The target was a DUF1844 domain-containing protein from Alphaproteobacteria. Its binding site spanned two helical segments and the loop that follows each, and the binder was an antibody Fv.

Target sequence: MSPDSSNEPVDVRLTADEALVLFDLLSRWTEGADVARPTPEMFETSAEPIALVGLLSQLQKQLVAPFERDFAEQVDRARARLMASYGEDFQLGA

Starting Fv: VH: EVQLQQSGPELVQPGASVKISCKTSGYTFTDYSIHWVKQSHGKSLEWIGGITPETGQTSYKQSFKDKATLTVDKSSSTAYMELNSLTSEDSAVYYCATGGFDYWGQGTLVTVSA VL: DILLTQSPAILSVSPGERVSFSCRASQSIGINLHWFQQRINGSPRLLIEYASKLQSGIPSRFSGSGSGTDFTLTINSVESEDIADYYCQQMTRYPITFGSGTKLEIK

The predicted pose of the binder on its target:
């Protein structure tokens, strides 16, 4: 830990579907060049991708589903349920 | 202080079962998954599976699916792994660890005598 | 399964020397590679997550680098307490896998 860090934890509640979809997204963004991911220009500083890795790490610590053989199918179902609730064409910034 | 305290060594005969406990303290038991890892003498670490204490949801490496059973007891903040139908290939040290593998138990030696 | 290949199997160095451990993944895993230390009769200990993030309480002489398929753990000035086995691990893809390990010996 940084000696100067204000690292009091903040608890955040996600639905199971939100957690699976976010885990899959963040995991794919950290996998490599063959995966579409934000370019560095989309961030104000590197602090933002650092925070995203922190979120991925927390999801990794709590979830077992990512380590199941059928994880991709579970994620597909979670995506379908979220899209059914919000619409398939939902966009940030629109 | 996070601690994972495992049950003591087991010396058993082929065909028996053992149940290894992993008692946790120093954090909220249901906040993190628990994983189990096998380490055979002179060999690398091998992931067995994991369990989400809140729901009991499990994941197993395919080779352990018929060998290991993972359970939890929320009231005692304890995770368990049962190994069945033991053979000499099951002789190893078995570890429990928190999700993310930040904290590990001290290991439980299982020796299956021929 | 993602195979993690560590080389060499044994590193033998003198105190104060710089040492590097290699881990190669059978397919790209981006930065999703973690390093563990295991001292004799001890449990594994997380040193580095996500290729380069040093864990709290780990001495700054440890560092990690790499991405894709090739990863390196470095100790810039080896101390006697660093005698241990070192493992890489991935947990982005089922099943979670560990490398075969590299043993560090001090002359």
């Amino acid at each position: 830990m940084s000696p100067d860090s204000s690292n009091e934890p903040v608890d955040v509640r996600l639905t199971a579907d939100e957690a699976l979809v976010l885990f899959d997204l963040l995991s794919r963004w950290t996998e490599g060049a063959d995966v579409a991911r934000p370019t560095p220009e989309m961030f104000e500083t590197s602090a933002e991708p650092i925070a995203l890795v922190g979120l991925l790490s927390q999801l990794q610590k709590q979830l077992v589903a990512p380590f199941e053989r059928d994880f991709a199918e579970q994620v597909d179902r979670a995506r379908a349920r979220l899209m059914a609730s919000y619409g398939e064409d939902f966009q940030l910034g629109a | 202080e996070v601690q994972l305290q495992q049950s003591g060594p087991e010396l058993v005969q082929p065909g028996a079962s053992v149940k290894i406990s992993c008692k946790t303290s120093g954090y909220t038991f249901t906040d993190y998954s628990i994983h189990w890892v096998k380490q055979s003498h002179g060999k690398s670490l091998e992931w067995i599976g994991g369990i989400t204490p809140e729901t009991g949801q499990t994941s197993y490496k395919q080779s352990f699916k018929d060998k290991a059973t993972l359970t939890v007891d929320k009231s005692s903040s304890t995770a368990y792994m049962e190994l069945n139908s033991l053979t000499s290939e099951d002789s190893a040290v078995y570890y429990c660890a928190t999700g993310g593998f930040d904290y590990w138990g001290q290991g439980t030696l299982v020796t299956v005598s021929a | 399964d993602i195979l993690l290949t560590q080389s060499p199997a044994i590193l033998s160095v003198s105190p104060g020397e710089r040492v590097s451990f290699s881990c190669r993944a059978s397919q790209s895993i981006g930065i999703n590679l973690h390093w563990f230390q295991q001292r004799i009769n001890g449990s594994p200990r997380l040193l580095i997550e996500y290729a380069s993030k040093l864990q709290s309480g780990i001495p700054s002489r440890f560092s990690g680098s790499g991405s894709g398929t090739d990863f390196t753990l470095t100790i810039n000035s080896v101390e006697s307490e660093d005698i241990a086995d070192y493992y890489c691990q991935q947990m982005t893809r089922y099943p979670i896998t560990f490398g075969s390990g590299t043993k560090l010996e001090i002359k």

Every structure and every effect on binding described here came from computation, not from experiment. The prefixes H: and L: mark the antibody's heavy and light chains, each numbered sequentially, and residues without a prefix belong to the target.

At the start, the light chain met Ser27, Thr30 and Glu31 and lay against the helix from Val53 to Gln60. The heavy chain held Lys61 through hydrogen bonds from H:Ser33 and a salt bridge from H:Asp102. Both chains gathered around Phe67 and reached Glu68 and Arg69. Each substitution was made in the best design so far, called the working design, and judged against it.

## Design 1: H:G99S

H:G99S, in CDR-H3, was predicted to diminish binding and was dropped. The glycine had only grazed Lys61, whereas serine hydrogen-bonded to its backbone. However, H:Ser33 lost its own hydrogen bonds to that backbone. The new bond seems to have come at the expense of a better arrangement, a risk whenever a polar group is added beside a partner that is already engaged.

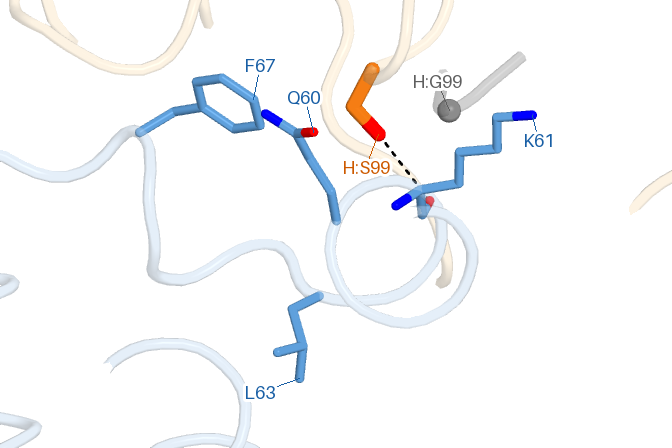
H:G99S, with the old residue in gray, the new one in orange, and target residues Gln60, Lys61, Leu63 and Phe67 in blue. The close-ups each come from a single predicted structure, whose polar contacts are dashed; the text goes by what most predictions agree on, which may be fewer bonds.

## Design 2: L:S28A

The CDR-L1 substitution L:S28A was predicted to be harmless, with no gain to justify keeping it. Serine had hydrogen-bonded to the backbone of Glu31, and alanine, lacking the hydroxyl, made only faint contact. That bond apparently contributed little, as often happens when water can serve equally well as a partner.

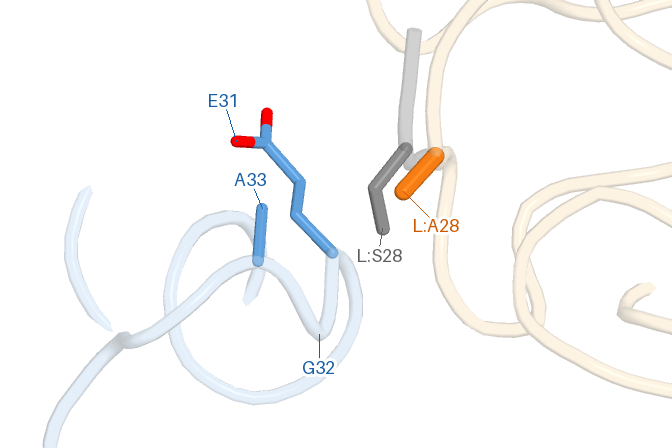
L:S28A beside target residues Glu31, Gly32 and Ala33.

## Design 3: H:Y32N

H:Y32N, in CDR-H1, left predicted binding about the same and was not kept. Tyrosine had rested against Lys61 and Gln62, while the smaller asparagine retained only the packing with Lys61. Neither the aromatic ring nor its reach to Gln62 seemed essential.

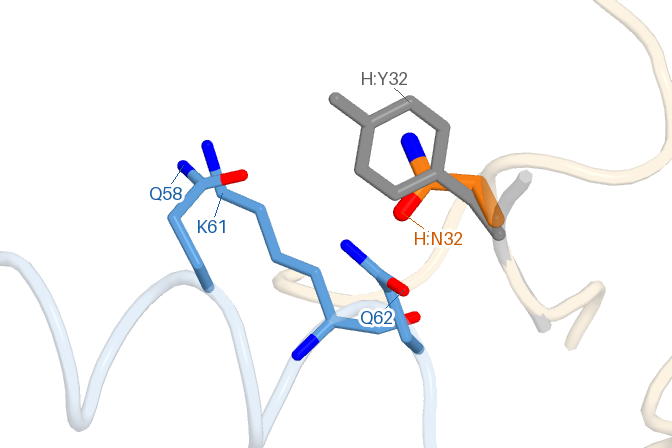
H:Y32N with target residues Gln58, Lys61 and Gln62.

## Design 4: L:T92R

With L:T92R in CDR-L3, the antibody was expected to be a stronger binder, and this became the working design. Threonine had hydrogen-bonded to Ser27. Arginine instead lay against Ser27 and formed a salt bridge with Glu31, already the partner of L:Arg93. Nearby, L:Asn32 traded a hydrogen bond to Thr30 for one to Gln60. The gain plausibly came from a side chain long enough to keep touching Ser27 while bringing a positive charge to the acidic Glu31.

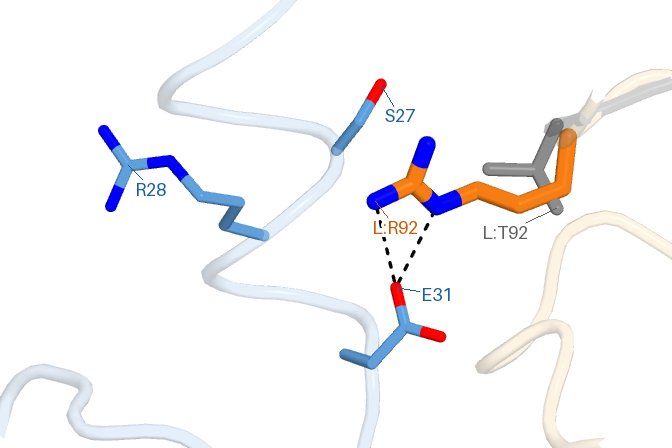
L:T92R near target residues Ser27, Arg28 and Glu31.

## Design 5: L:M91F

L:M91F, also in CDR-L3, was predicted to be harmful, so methionine stayed. Both side chains packed against Gln60 and Phe67, but with phenylalanine, L:Asn32 and L:Tyr50 lost their hydrogen bonds to Gln60. New bonds from L:Asn32 to Thr30 and packing of H:Gln57 against Glu68 did not compensate. A rigid ring may have disturbed the polar network around Gln60, which flexible methionine could accommodate.

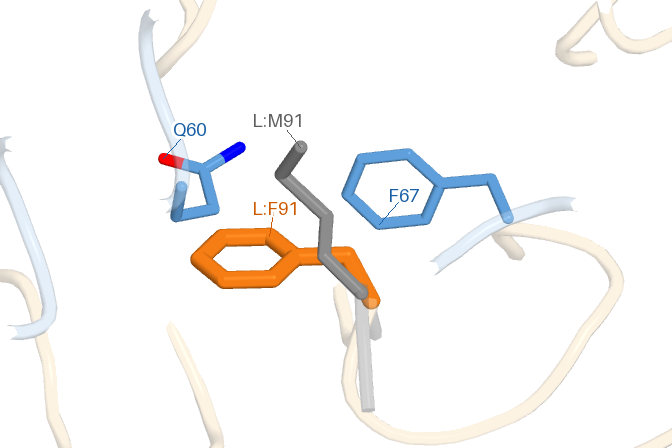
L:M91F alongside target residues Gln60 and Phe67.

## Design 6: H:T52S

By the model, H:T52S in CDR-H2 made the antibody neither more nor less likely to bind, and it was set aside. Threonine had only brushed Gln62, Leu63 and Val64. Serine brushed Val64 alone, while H:Gln57 gained packing against Glu68. With contacts so light, there was probably little to lose by removing a methyl group.

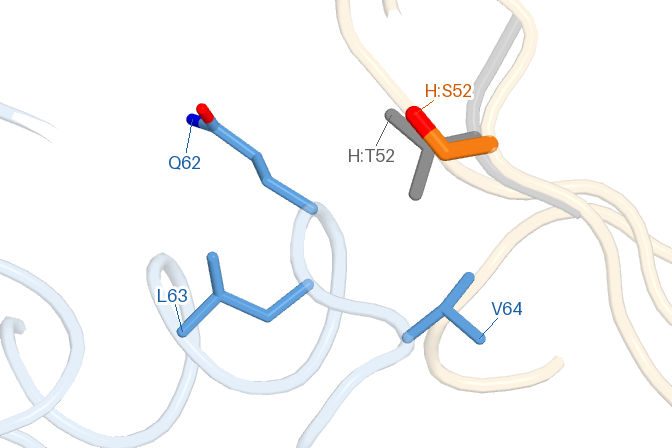
H:T52S with target residues Gln62, Leu63 and Val64.

## Design 7: H:Y32V

H:Y32V was predicted to be neutral, and tyrosine remained in the working design. Like asparagine before it, valine kept the packing against Lys61 and gave up Gln62. Since a polar and a nonpolar replacement fared alike, this position appeared to care little about side-chain chemistry.

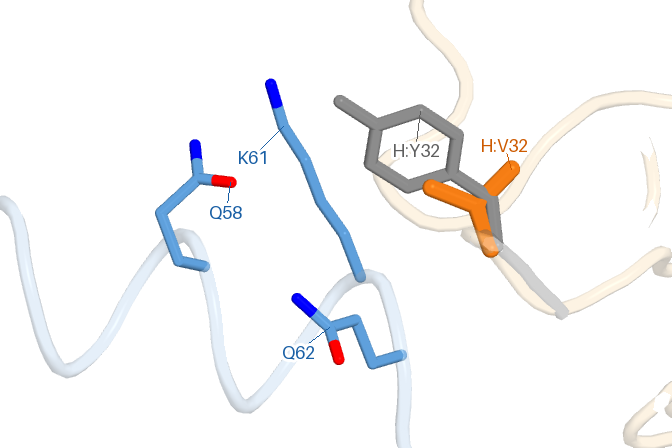
H:Y32V near target residues Gln58, Lys61 and Gln62.

## Design 8: L:Y94P

L:Y94P, in CDR-L3, was predicted to boost binding and joined L:T92R in the working design. Proline packed against Phe67, Glu68 and Arg69, as tyrosine had, so the changes in contacts lay in the heavy chain. H:Thr52 settled against Leu63 and Val64, and H:Ser59 against Val64, while hydrogen bonds from H:Gln57 to Glu68 and from H:Gln62 to Arg69 disappeared.

Proline is compact and restricts its own backbone. It may have let the target loop sit more snugly against CDR-H2, with the added hydrophobic packing outweighing the lost polar contacts.

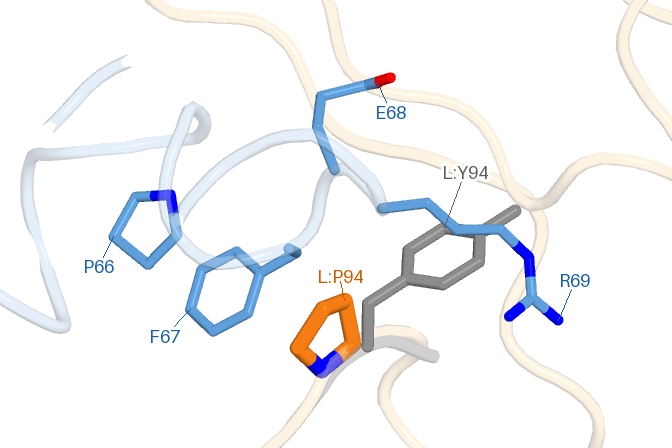
L:Y94P beside target residues Pro66, Phe67, Glu68 and Arg69.

## Design 9: H:T52S

Made in the new working design, H:T52S again had little effect on predicted binding and was not adopted. This time threonine had real packing against Leu63 and Val64 to lose, and serine only skimmed Gln62 and Val64. That tolerance suggests that the packing at H:Thr52 could not by itself account for the benefit of L:Y94P.

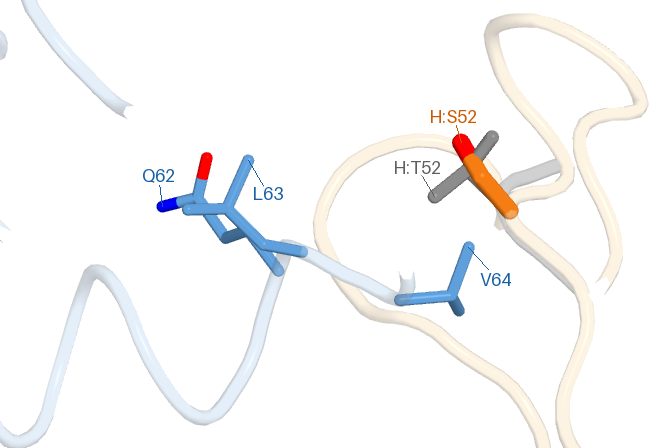
H:T52S shown with Gln62, Leu63 and Val64 of the target.

## Design 10: L:R92Y

The design carrying L:R92Y was expected to be a weaker binder, so arginine was retained. Tyrosine packed against Glu31 and hydrogen-bonded to it, but the salt bridge and the Ser27 contact were gone. Farther away, H:Thr52 lost its packing and the H:Tyr60 backbone lost a hydrogen bond to Glu68, although L:Asn32 gained one to Thr30 and L:Glu49 one to Ser57. Arginine had now outperformed both threonine and tyrosine, which points to charge as the useful property here.

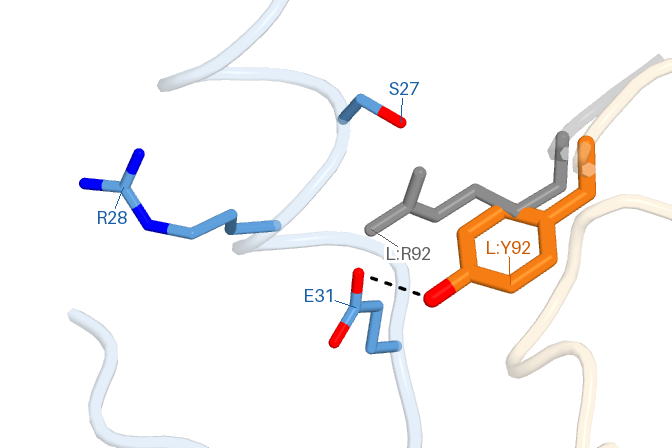
L:R92Y with target residues Ser27, Arg28 and Glu31.

## Design 11: H:G50R

H:G50R, in CDR-H2, was predicted to diminish binding sharply and was rejected. Glycine had scarcely reached Val64. Arginine hydrogen-bonded to the Val64 backbone, packed against Val64 and Phe67, and formed a salt bridge with Glu68.

Around it, however, packing was lost between H:Trp47 and Phe67, H:Thr52 and Leu63, and H:Ser59 and Val64. H:Lys65 also came close to the similarly charged Arg69. The bulky side chain probably took up room that the target loop needed, at a cost far greater than its own contacts could repay.

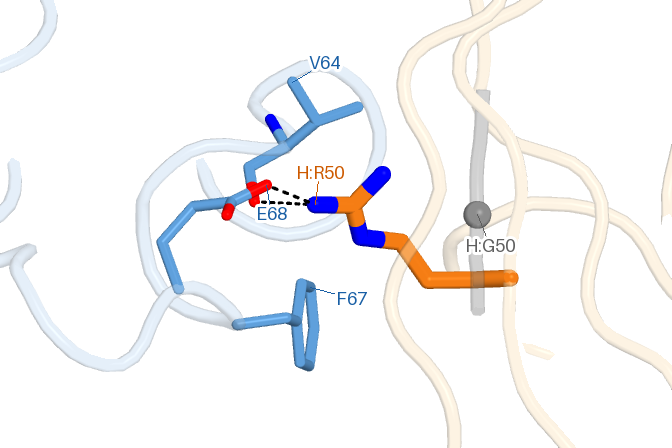
H:G50R near target residues Val64, Phe67 and Glu68.

## Design 12: H:S59P

Another CDR-H2 substitution, H:S59P, was predicted to be harmless but no improvement, and serine stayed. Serine had hydrogen-bonded to Glu68 and to the backbones of Val64 and Phe67, whereas proline offered those residues only packing. The H:Tyr60 bond to Glu68 also went, but H:Gln57 and H:Gln62 regained their bonds to Glu68 and Arg69, respectively. Losses and gains appeared to cancel, suggesting more than one workable way to hold this loop.

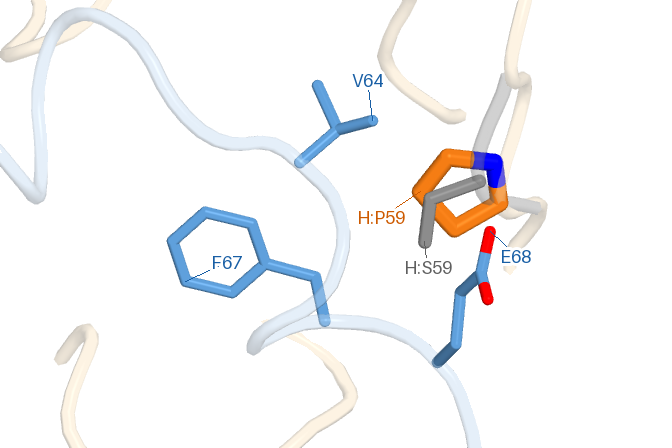
H:S59P beside target residues Val64, Phe67 and Glu68.

## Design 13: L:P94N

L:P94N made the antibody less likely to bind, by the model, and was discarded. Asparagine touched Phe67 and hydrogen-bonded to its backbone, but lacked proline's packing against Glu68 and Arg69. In the heavy chain, H:Gln57 shifted from Val64 to Glu68, H:Thr52 lost its packing with Leu63, and H:Tyr32 its packing with Gln62. Proline's advantage over both tyrosine and asparagine suggests that its shape or rigidity mattered more than the ability to donate a hydrogen bond.

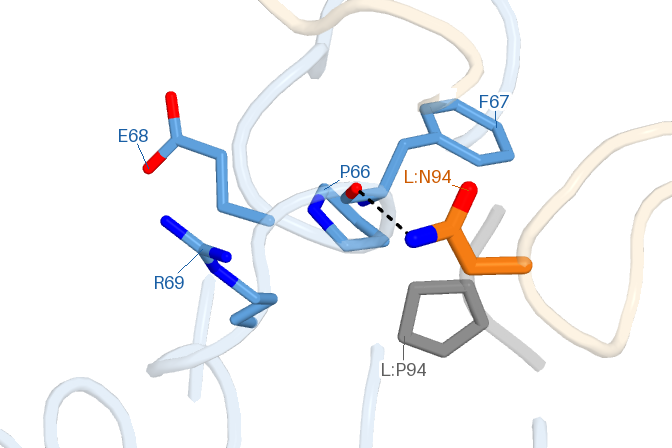
L:P94N with target residues Pro66, Phe67, Glu68 and Arg69.

## Design 14: L:G30T

In CDR-L1, L:G30T was predicted to be harmful and was not carried forward. Glycine had been in light contact with Thr30, Glu31 and Gly32. The new threonine packed against the target's Thr30 and Glu31 and hydrogen-bonded to the former, but L:Ser28 lost its bond to Glu31 and L:Arg92 its packing against Ser27. A branched side chain may have crowded this close approach, or disfavored a backbone shape open to glycine.

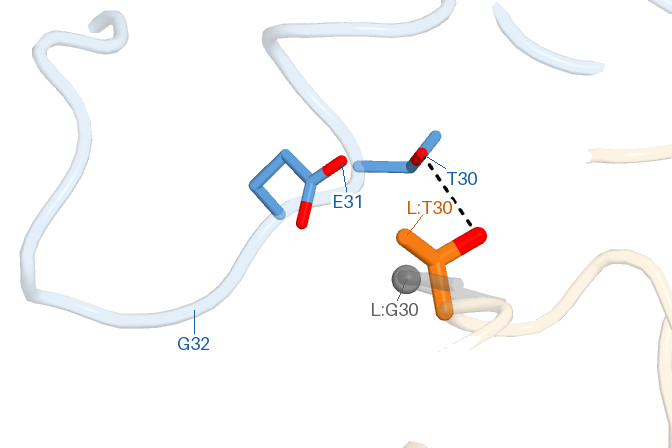
L:G30T alongside target residues Thr30, Glu31 and Gly32.

## Design 15: H:G50K

With H:G50K, the antibody was expected to be a much weaker binder, and glycine was kept. Where glycine had hardly met the target, lysine hydrogen-bonded to the backbones of Gln60 and Leu63 and packed against Val64 and Phe67. Despite some new contacts elsewhere, H:His35 lost its packing with Phe67, and H:Thr52 with Leu63 and Val64. As with arginine, crowding was a likely cause. Both replacements were long and positive, though, so the effects of size and charge could not be separated.

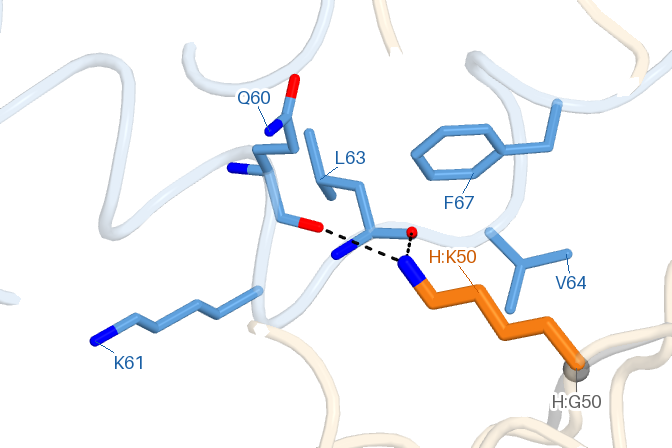
H:G50K among target residues Gln60, Lys61, Leu63, Val64 and Phe67.

## Design 16: L:S28D

L:S28D left predicted binding essentially unchanged and was not retained. Serine's hydrogen bond to Glu31 gave way to one from aspartate to the Gly32 backbone. Together with the earlier alanine result, this suggested a permissive position, able even to accept a negative charge near Glu31.

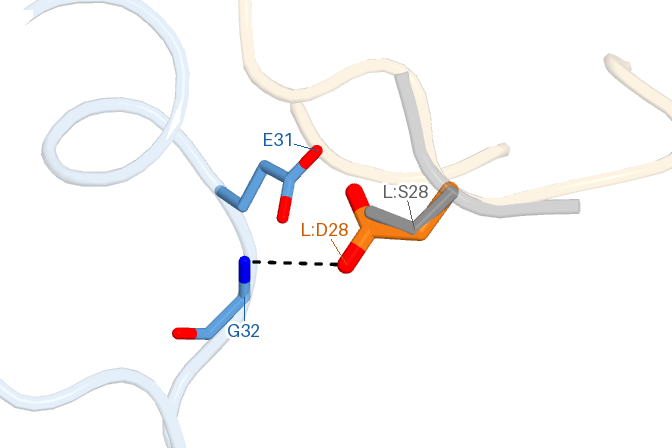
L:S28D next to target residues Glu31 and Gly32.

## Design 17: H:D31S

The CDR-H1 substitution H:D31S was predicted to be neutral, so the working design stood. Aspartate and serine each made only glancing contact with Gln62. The aspartate had no salt bridge to the target, which probably explains why removing its charge mattered so little.

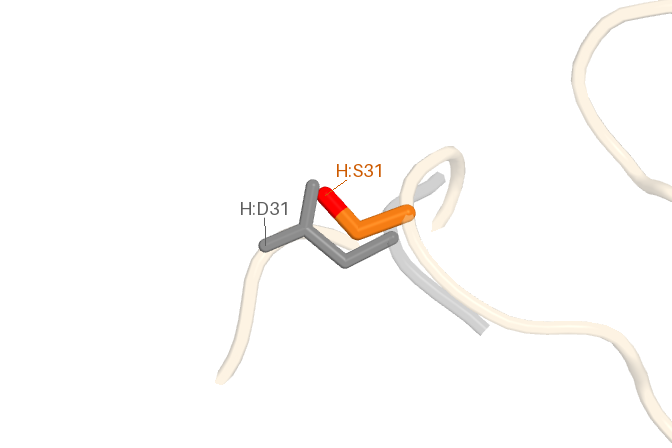
H:D31S, with no target residue near enough to be drawn.

## The final design

The best design overall carried L:T92R/L:Y94P, both in CDR-L3. It was expected to be a stronger binder than the starting antibody, and its interface was modelled with moderate confidence.

Final Fv: VH: EVQLQQSGPELVQPGASVKISCKTSGYTFTDYSIHWVKQSHGKSLEWIGGITPETGQTSYKQSFKDKATLTVDKSSSTAYMELNSLTSEDSAVYYCATGGFDYWGQGTLVTVSA VL: DILLTQSPAILSVSPGERVSFSCRASQSIGINLHWFQQRINGSPRLLIEYASKLQSGIPSRFSGSGSGTDFTLTINSVESEDIADYYCQQMRRPPITFGSGTKLEIK

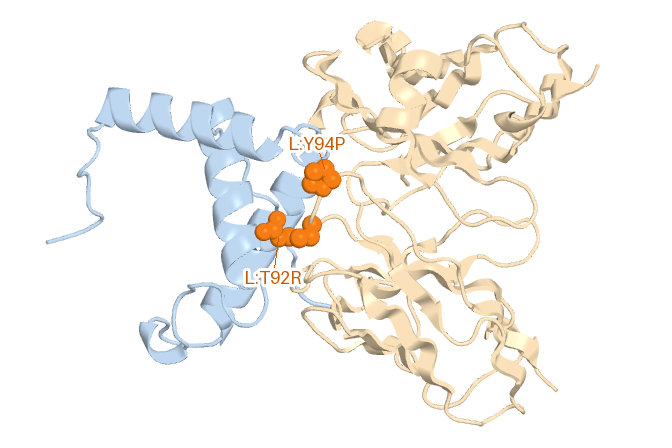
The final complex, with the target in pale blue, the antibody in pale orange and the side chains of L:T92R/L:Y94P as orange spheres.

## What the predictions favored

At Glu31, the predictions favored a long, positive side chain, with L:Arg92 joining L:Arg93. At the loop from Phe67 to Arg69, they favored the compact, rigid L:Pro94, while H:His35, H:Trp47, L:Met91 and L:Ile96 enclosed the Phe67 ring. Flexible L:Met91 was preferred to phenylalanine beside Gln60, which hydrogen-bonded with L:Asn32, L:His34 and L:Tyr50. H:Ser33 and H:Asp102 held Lys61, L:Ile31 held Thr30, and H:Ser59, H:Tyr60 and H:Lys65 engaged Glu68. Most of these supporting residues were never varied, so their importance was inferred from contacts alone.

L:Ser28, H:Asp31, H:Tyr32, H:Thr52 and H:Ser59 tolerated the replacements tried but gained nothing from them. The predictions favored keeping H:Gly99, L:Gly30 and above all H:Gly50, where long, positive side chains were the most damaging. Each side chain added at these glycines made contacts of its own while its neighbors lost theirs, so the predictions argued against filling such spaces merely to touch more of the target.